Side-chain changes in a nanobody against a DUF1579 domain protein

Target, a DUF1579 domain-containing protein from Ktedonobacterales: MDQNTGLHDFDFFHGSWTTQNKRRTNALYHNQEGVWQEFTSTVTCTPYLDGRANIDDFEGTLPDGEVRKGLGLRSFDEATQLWSILWLDNRNPPDLSAVVGKFTDGIGLFYQEMETFDGVPIRVRFMWDNITENTARWQQAFSFDGGTTWDTNWIAEHTRKA

Starting nanobody: QVQLVESGGGLVQAGGSLRLSCAASGYKVRPHPMGWYRQAPGKERELVAGIYGKSGTTYYADSVKGRFTISRDNAKNTVYLQMNSLKPEDTAVYYCAARLIKFSFDDYWGQGTQVTVSS

The site combined a patch of target strands with the surrounding loops. The strands offered aromatic and aliphatic side chains, including Phe58, Trp87, Val99, Phe126 and Trp154, alongside Arg23, Arg68, Gln112 and Gln140. The loops included Thr25 to Tyr29, Arg91 to Asp95 and Glu115 to Phe117. The nanobody's CDR3 lay against the strands, CDR1 ran beside target Phe117, and CDR2 reached target Pro93. Residues are numbered sequentially along each chain, without an antibody numbering scheme.

All complexes described here were computer models, and every outcome was a prediction, not a measurement. Each variant was built on, and compared with, the best design up to that point, called the baseline.

The first variant was Ser104Arg, in CDR3, where the serine packed against target Leu28. The change was predicted to be strongly deleterious. No reliable pose emerged, so the arginine's contacts could not be read. A long, positive side chain may have been hard to accommodate between the binder's two phenylalanines, near target Arg23.

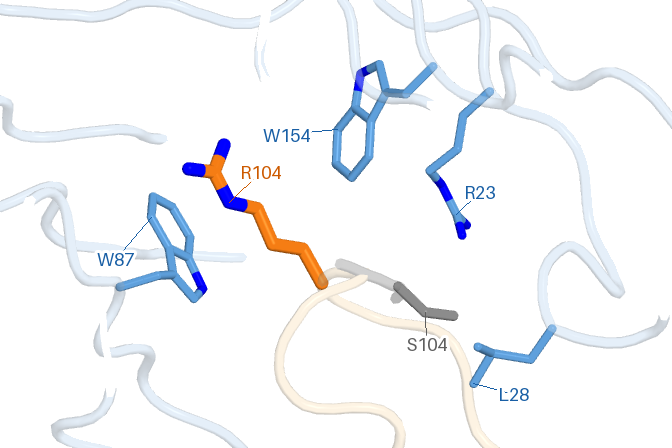
Ser104Arg near target Arg23, Leu28, Trp87 and Trp154, with the old side chain in gray, the new one in orange and target residues in blue. Throughout, dashed lines are the polar contacts of just the one model drawn; only those that persist from model to model count as bonds in the text.

In His32Ile + Ser104Glu + Asp107Glu, the CDR1 histidine had hydrogen-bonded to the backbone of target Thr116 and packed on Phe117. Binder Ser104 had touched target Leu28, and Asp107 had formed salt bridges with target Arg68 and Arg91. The modelled interface deteriorated sharply, and the binder could not be placed with confidence. Isoleucine could not supply the histidine's hydrogen bond, and both glutamates were longer than what they replaced, but these effects could not be separated.

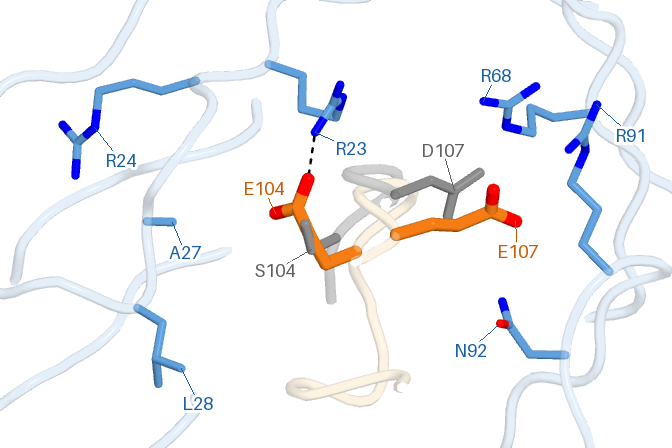
Asp107Glu and Ser104Glu with target Arg23, Leu28, Arg68 and Arg91.

Next came Pro31Tyr + Phe103Tyr + Asp107Tyr. Binder Pro31 only grazed target Glu115, and Asp107 paired with the two target arginines. Binder Phe103 sat among target Val99, Gln112, Met114, Val124, Phe126, Gln140 and Phe142, with a backbone hydrogen bond to Gln140. The combination was predicted to be strongly deleterious and gave no trustworthy pose. A hydroxyl in that largely nonpolar pocket and the loss of the aspartate's charge were both plausible costs.

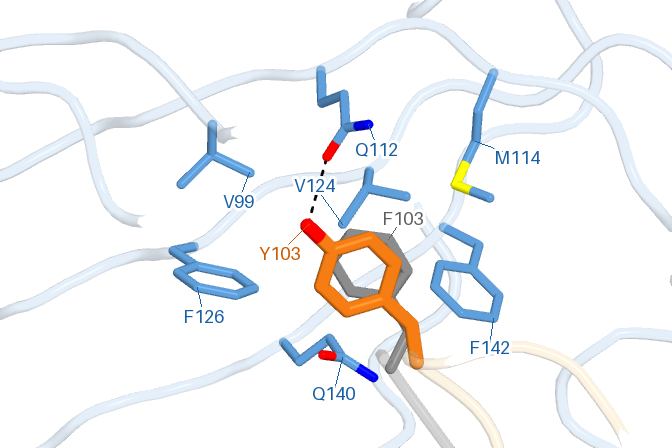
Phe103Tyr among target Val99, Gln112, Met114, Val124, Phe126, Gln140 and Phe142.

Ser104Phe placed an aromatic ring where the serine met target Leu28. The modelled interface deteriorated, though less than with arginine, and the pose was again uncertain. Since a charged and a nonpolar replacement had each lost ground alone, limited room seemed the likeliest shared explanation.

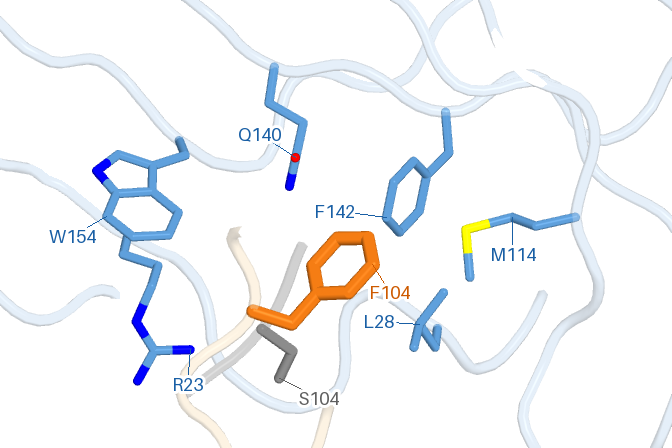
Ser104Phe near target Arg23, Leu28, Met114, Gln140, Phe142 and Trp154.

Arg99Tyr + Lys102Leu + Tyr108Leu altered three CDR3 positions. Arg99 lay near the like charge of target Arg91, and Lys102 hydrogen-bonded to target Ser97 and Gln112. Tyr108 hydrogen-bonded to target Asn26 and packed on Tyr29 and Phe117. This set was predicted to be deleterious, with no dependable pose. Any relief of charge repulsion may have been outweighed by installing leucines, whose side chains cannot form hydrogen bonds.

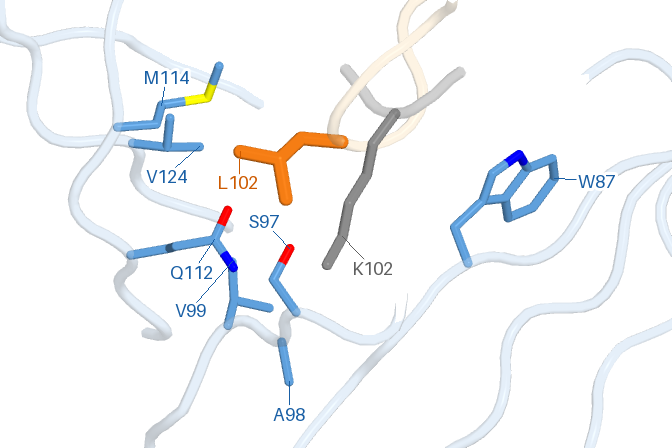
Lys102Leu beside target Trp87, Ser97, Val99, Gln112 and Met114.

His32Leu + Tyr52Lys + Ile101Ser touched all three CDRs. The histidine had engaged target Thr116 and Phe117, the tyrosine had rested on target Pro93, and the isoleucine had packed on target Asp89 and Asn92. The modelled interface deteriorated. With no credible pose, the cause stayed open, although removal of the histidine's hydrogen bond was one candidate.

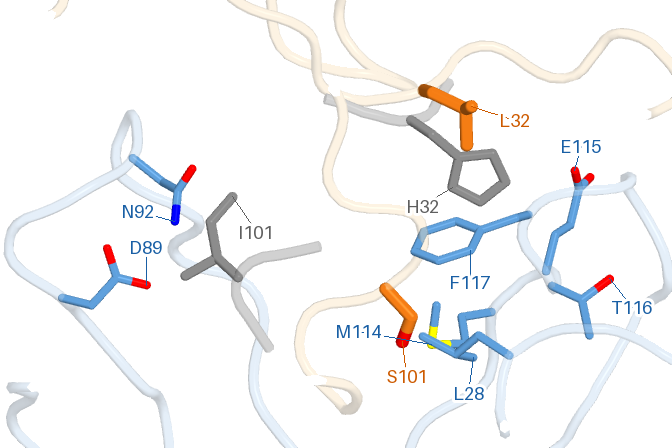
Ile101Ser and His32Leu, laid onto the earlier design's pose, near target Asp89, Asn92, Thr116 and Phe117.

Phe105Leu changed a CDR3 residue that packed against target Arg23, Phe39, Phe58, Leu62, Arg68, Trp87 and Trp154. It was predicted to be neutral, and the baseline stayed. Leucine no longer reached target Phe58 or Trp87, but it still packed on Arg23, Phe39, Leu62 and Trp154 and kept the backbone hydrogen bond to Arg68. This pocket apparently accepted hydrophobic bulk without requiring a ring.

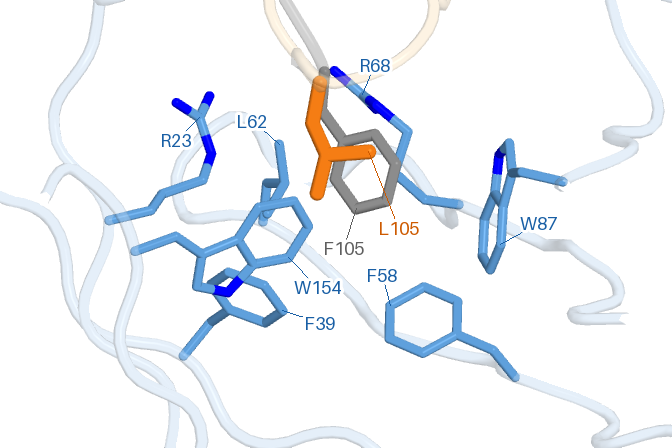
Phe105Leu among target Arg23, Phe39, Phe58, Leu62, Arg68, Trp87 and Trp154.

Tyr59Leu replaced a CDR2 tyrosine that lay against target Pro93. The modelled interface was essentially unchanged, and leucine was not adopted. It packed on the same proline, suggesting that a simple nonpolar contact was enough here.

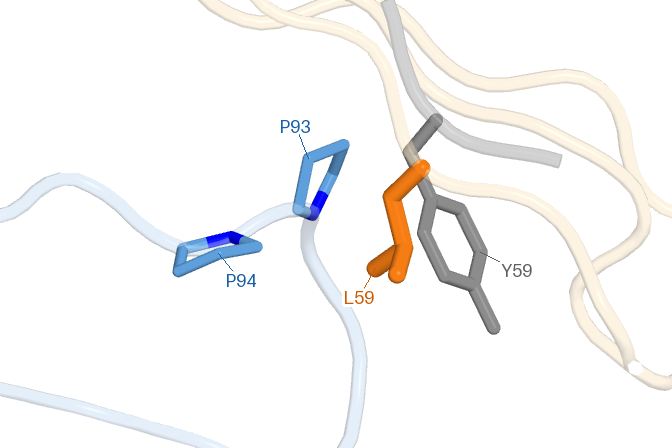
Tyr59Leu next to target Pro93 and Pro94.

Ile101Tyr changed the CDR3 residue that packed on target Asp89 and Asn92. It was predicted to be beneficial and became the baseline. The tyrosine packed on target Asn92 and Asp95 and hydrogen-bonded to Asp95, so a side chain with a polar tip probably suited this loop better than isoleucine. The gain came despite the loss of binder Gly26's hydrogen bond to target Tyr29 and of binder Tyr108's packing on target Phe117.

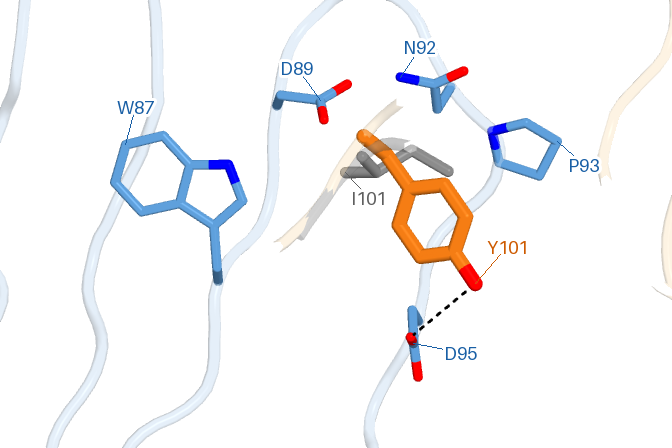
Ile101Tyr with target Trp87, Asp89, Asn92, Pro93 and Asp95.

Lys28Tyr + Tyr52Val + Phe103Lys followed. Binder Lys28 had shared a backbone hydrogen bond with target Phe117 and touched Asp118 and Gly119. Binder Tyr52 had packed on target Pro93, and Phe103 had filled the pocket around target Val99, Val124 and Phe126. The modelled interface deteriorated severely, leaving no convincing pose. Burying a lysine's charge in that pocket was the most obvious suspect, though it was not tested alone.

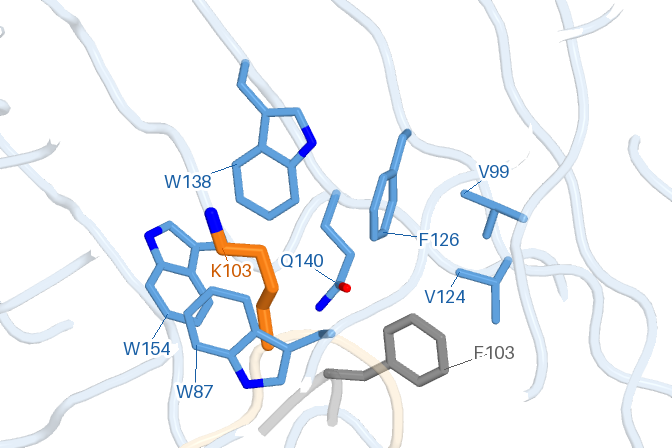
Phe103Lys among target Trp87, Val99, Val124, Phe126, Gln140 and Trp154.

In Pro33Val + Tyr101Ser + Phe105Trp, the proline had made no consistent target contact, and the tyrosine had engaged target Asn92 and Asp95. The phenylalanine had packed on target Phe58, Leu62, Arg68, Trp87 and Trp154. The modelled interface improved, and all three changes were carried forward. Val33 packed on target Pro93, while Ser101 only brushed target Leu28 and Met114. Trp105 reached target Arg23 and Phe39, gave up Trp87 and kept the backbone bond to Arg68.

CDR1 also shifted. Binder Lys28 gained a salt bridge to target Asp118, and binder Arg30 packed on target Phe117, which binder His32 and Leu100 had left. The added packing from valine and tryptophan may have more than repaid the tyrosine's lost bond, but no change could be credited alone.

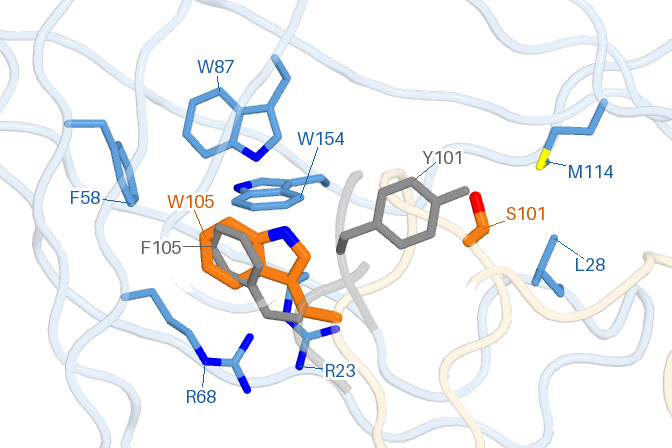
Phe105Trp and Tyr101Ser with target Arg23, Leu28, Phe58, Arg68, Trp87, Met114 and Trp154.

His32Tyr was made with the histidine now resting on target Asn92 and Pro93. The change was predicted to be neutral and was not kept. Tyrosine packed on target Asn92 and Asp95 and hydrogen-bonded to the backbone of Pro93. However, binder Lys28 lost its salt bridge and binder Lys102 lost a hydrogen bond to the backbone of target Asp95, so gains and losses may have cancelled.

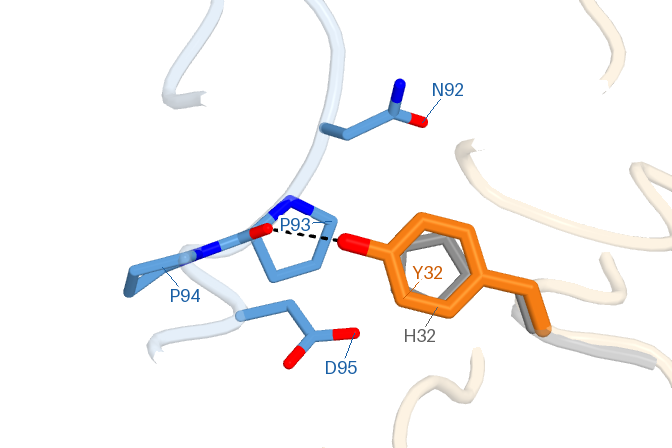
His32Tyr beside target Asn92, Pro93, Pro94 and Asp95.

Gly26Leu + Lys28Ile + Val29Trp fell entirely within CDR1. The glycine had lightly touched target Tyr29, and the lysine had engaged target Thr116, the Phe117 backbone and Asp118. The valine had loosely contacted target Leu28, Met114 to Phe117 and Ile122. Together they were predicted to be deleterious. Leu26 found no stable partner, Ile28 packed on target Leu28, and Trp29 on target Phe117, while binder Val2 lost its packing on target Tyr29. CDR1 appeared to have surrendered its polar bonds to the Phe117 loop without forming replacements.

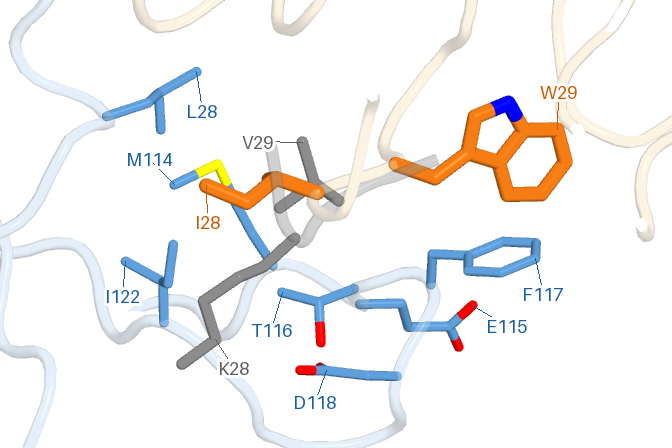
Val29Trp and Lys28Ile near target Leu28, Met114, Glu115, Thr116, Phe117 and Asp118.

In Lys28Pro + Arg30Lys + Tyr52Lys, binder Lys28 had held those same links to target Thr116, Phe117 and Asp118. Arg30 had packed on target Phe117, and Tyr52 on target Pro93. The modelled interface improved, giving a new baseline. Pro28 packed on target Leu28 and Tyr29. Lys30 lay along target Glu115 to Phe117, forming both a backbone hydrogen bond and a salt bridge with Glu115. Lys52 kept the Pro93 contact and hydrogen-bonded to the backbone of target Pro94.

Elsewhere, binder Val29 packed on target Ile122, binder Tyr59 regained target Pro93, and binder His32 bonded to that proline's backbone. Losing Lys28 was probably tolerable this time because Lys30 supplied similar anchoring. Lys52, like Ser101, had earlier belonged to a deleterious set, a reminder that a combined outcome says little about each member.

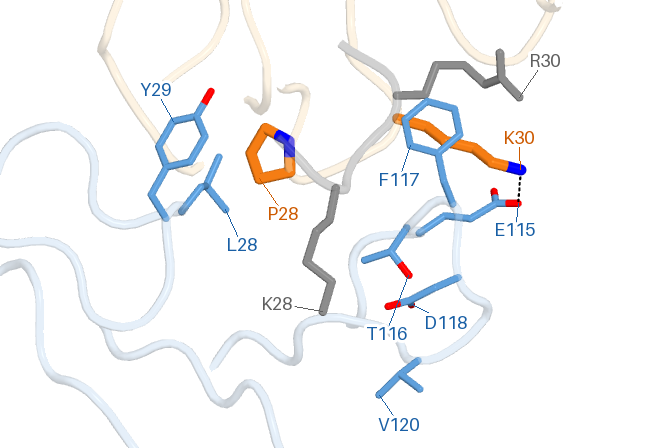
Lys28Pro and Arg30Lys with target Leu28, Tyr29, Glu115, Thr116, Phe117 and Asp118.

Tyr59Pro + Leu100Ile + Phe103Tyr changed residues that packed, respectively, on target Pro93, on target Leu28 and in the pocket lined by target Val99, Met114 and Phe126. The variant was predicted to be strongly deleterious. Pro59 had no lasting contact, while Ile100 still touched target Leu28. Tyr103 hydrogen-bonded to target Gln112 but no longer packed on Val99 or Met114. Despite some new contacts elsewhere, binder Val2, Lys30 and His32 lost their hydrogen bonds to target Tyr29, Glu115 and Pro93. The hydroxyl may have displaced the ring, or proline may have distorted the CDR2 strand.

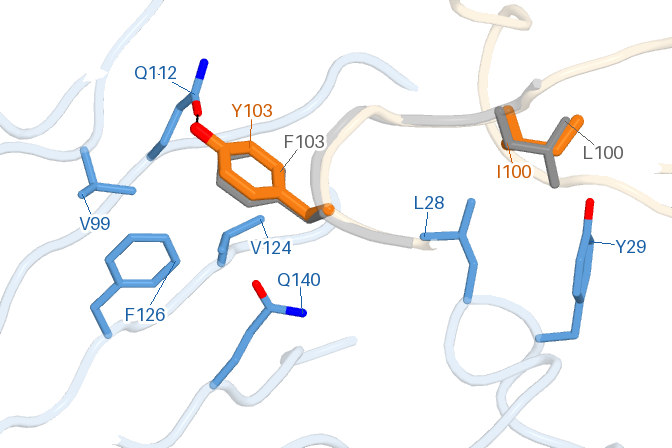
Phe103Tyr and Leu100Ile with target Leu28, Val99, Gln112, Val124, Phe126 and Gln140.

The best design overall carried Lys28Pro + Arg30Lys + Pro33Val + Tyr52Lys + Ile101Ser + Phe105Trp. Its interface was modelled with confidence and was predicted to be far better than the starting one.

Final nanobody: QVQLVESGGGLVQAGGSLRLSCAASGYPVKPHVMGWYRQAPGKERELVAGIKGKSGTTYYADSVKGRFTISRDNAKNTVYLQMNSLKPEDTAVYYCAARLSKFSWDDYWGQGTQVTVSS

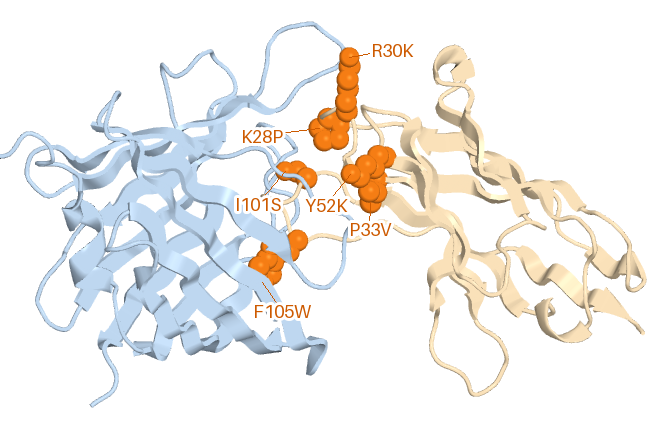
The final complex, with the target in pale blue, the binder in pale orange and the side chains that differ from the start as orange spheres.

Overall, the predictions favored two hydrophobic CDR3 anchors with a small residue between them. Binder position 103 did best as phenylalanine, against target Val99, Met114 and Phe126. Position 105 accepted leucine, phenylalanine or tryptophan near target Leu62 and Trp154, and position 104 did best as serine. Around this core, the best model retained Lys102 for target Asp95 and Ser97, Asp106 and Asp107 for target Arg23 and Arg91, and Tyr108 for target Asn26 and Tyr29, though none was tested alone.

At the rim, the predictions favored a CDR1 tied to the target's Glu115 to Phe117 loop by a backbone bond and a lysine salt bridge. They also favored packing on target Pro93 from binder positions 33, 52 and 59, with hydrogen bonds to the nearby backbone from His32 and Lys52. Position 101 was permissive, appearing as tyrosine or serine in improved designs. The clearest thing to avoid was bulk at 104. Variants that put a polar or charged group at 103, replaced Asp107, or exchanged hydrogen-bonding side chains for purely nonpolar ones without new polar bonds also tended to fare poorly in the models, although that evidence came from combined changes.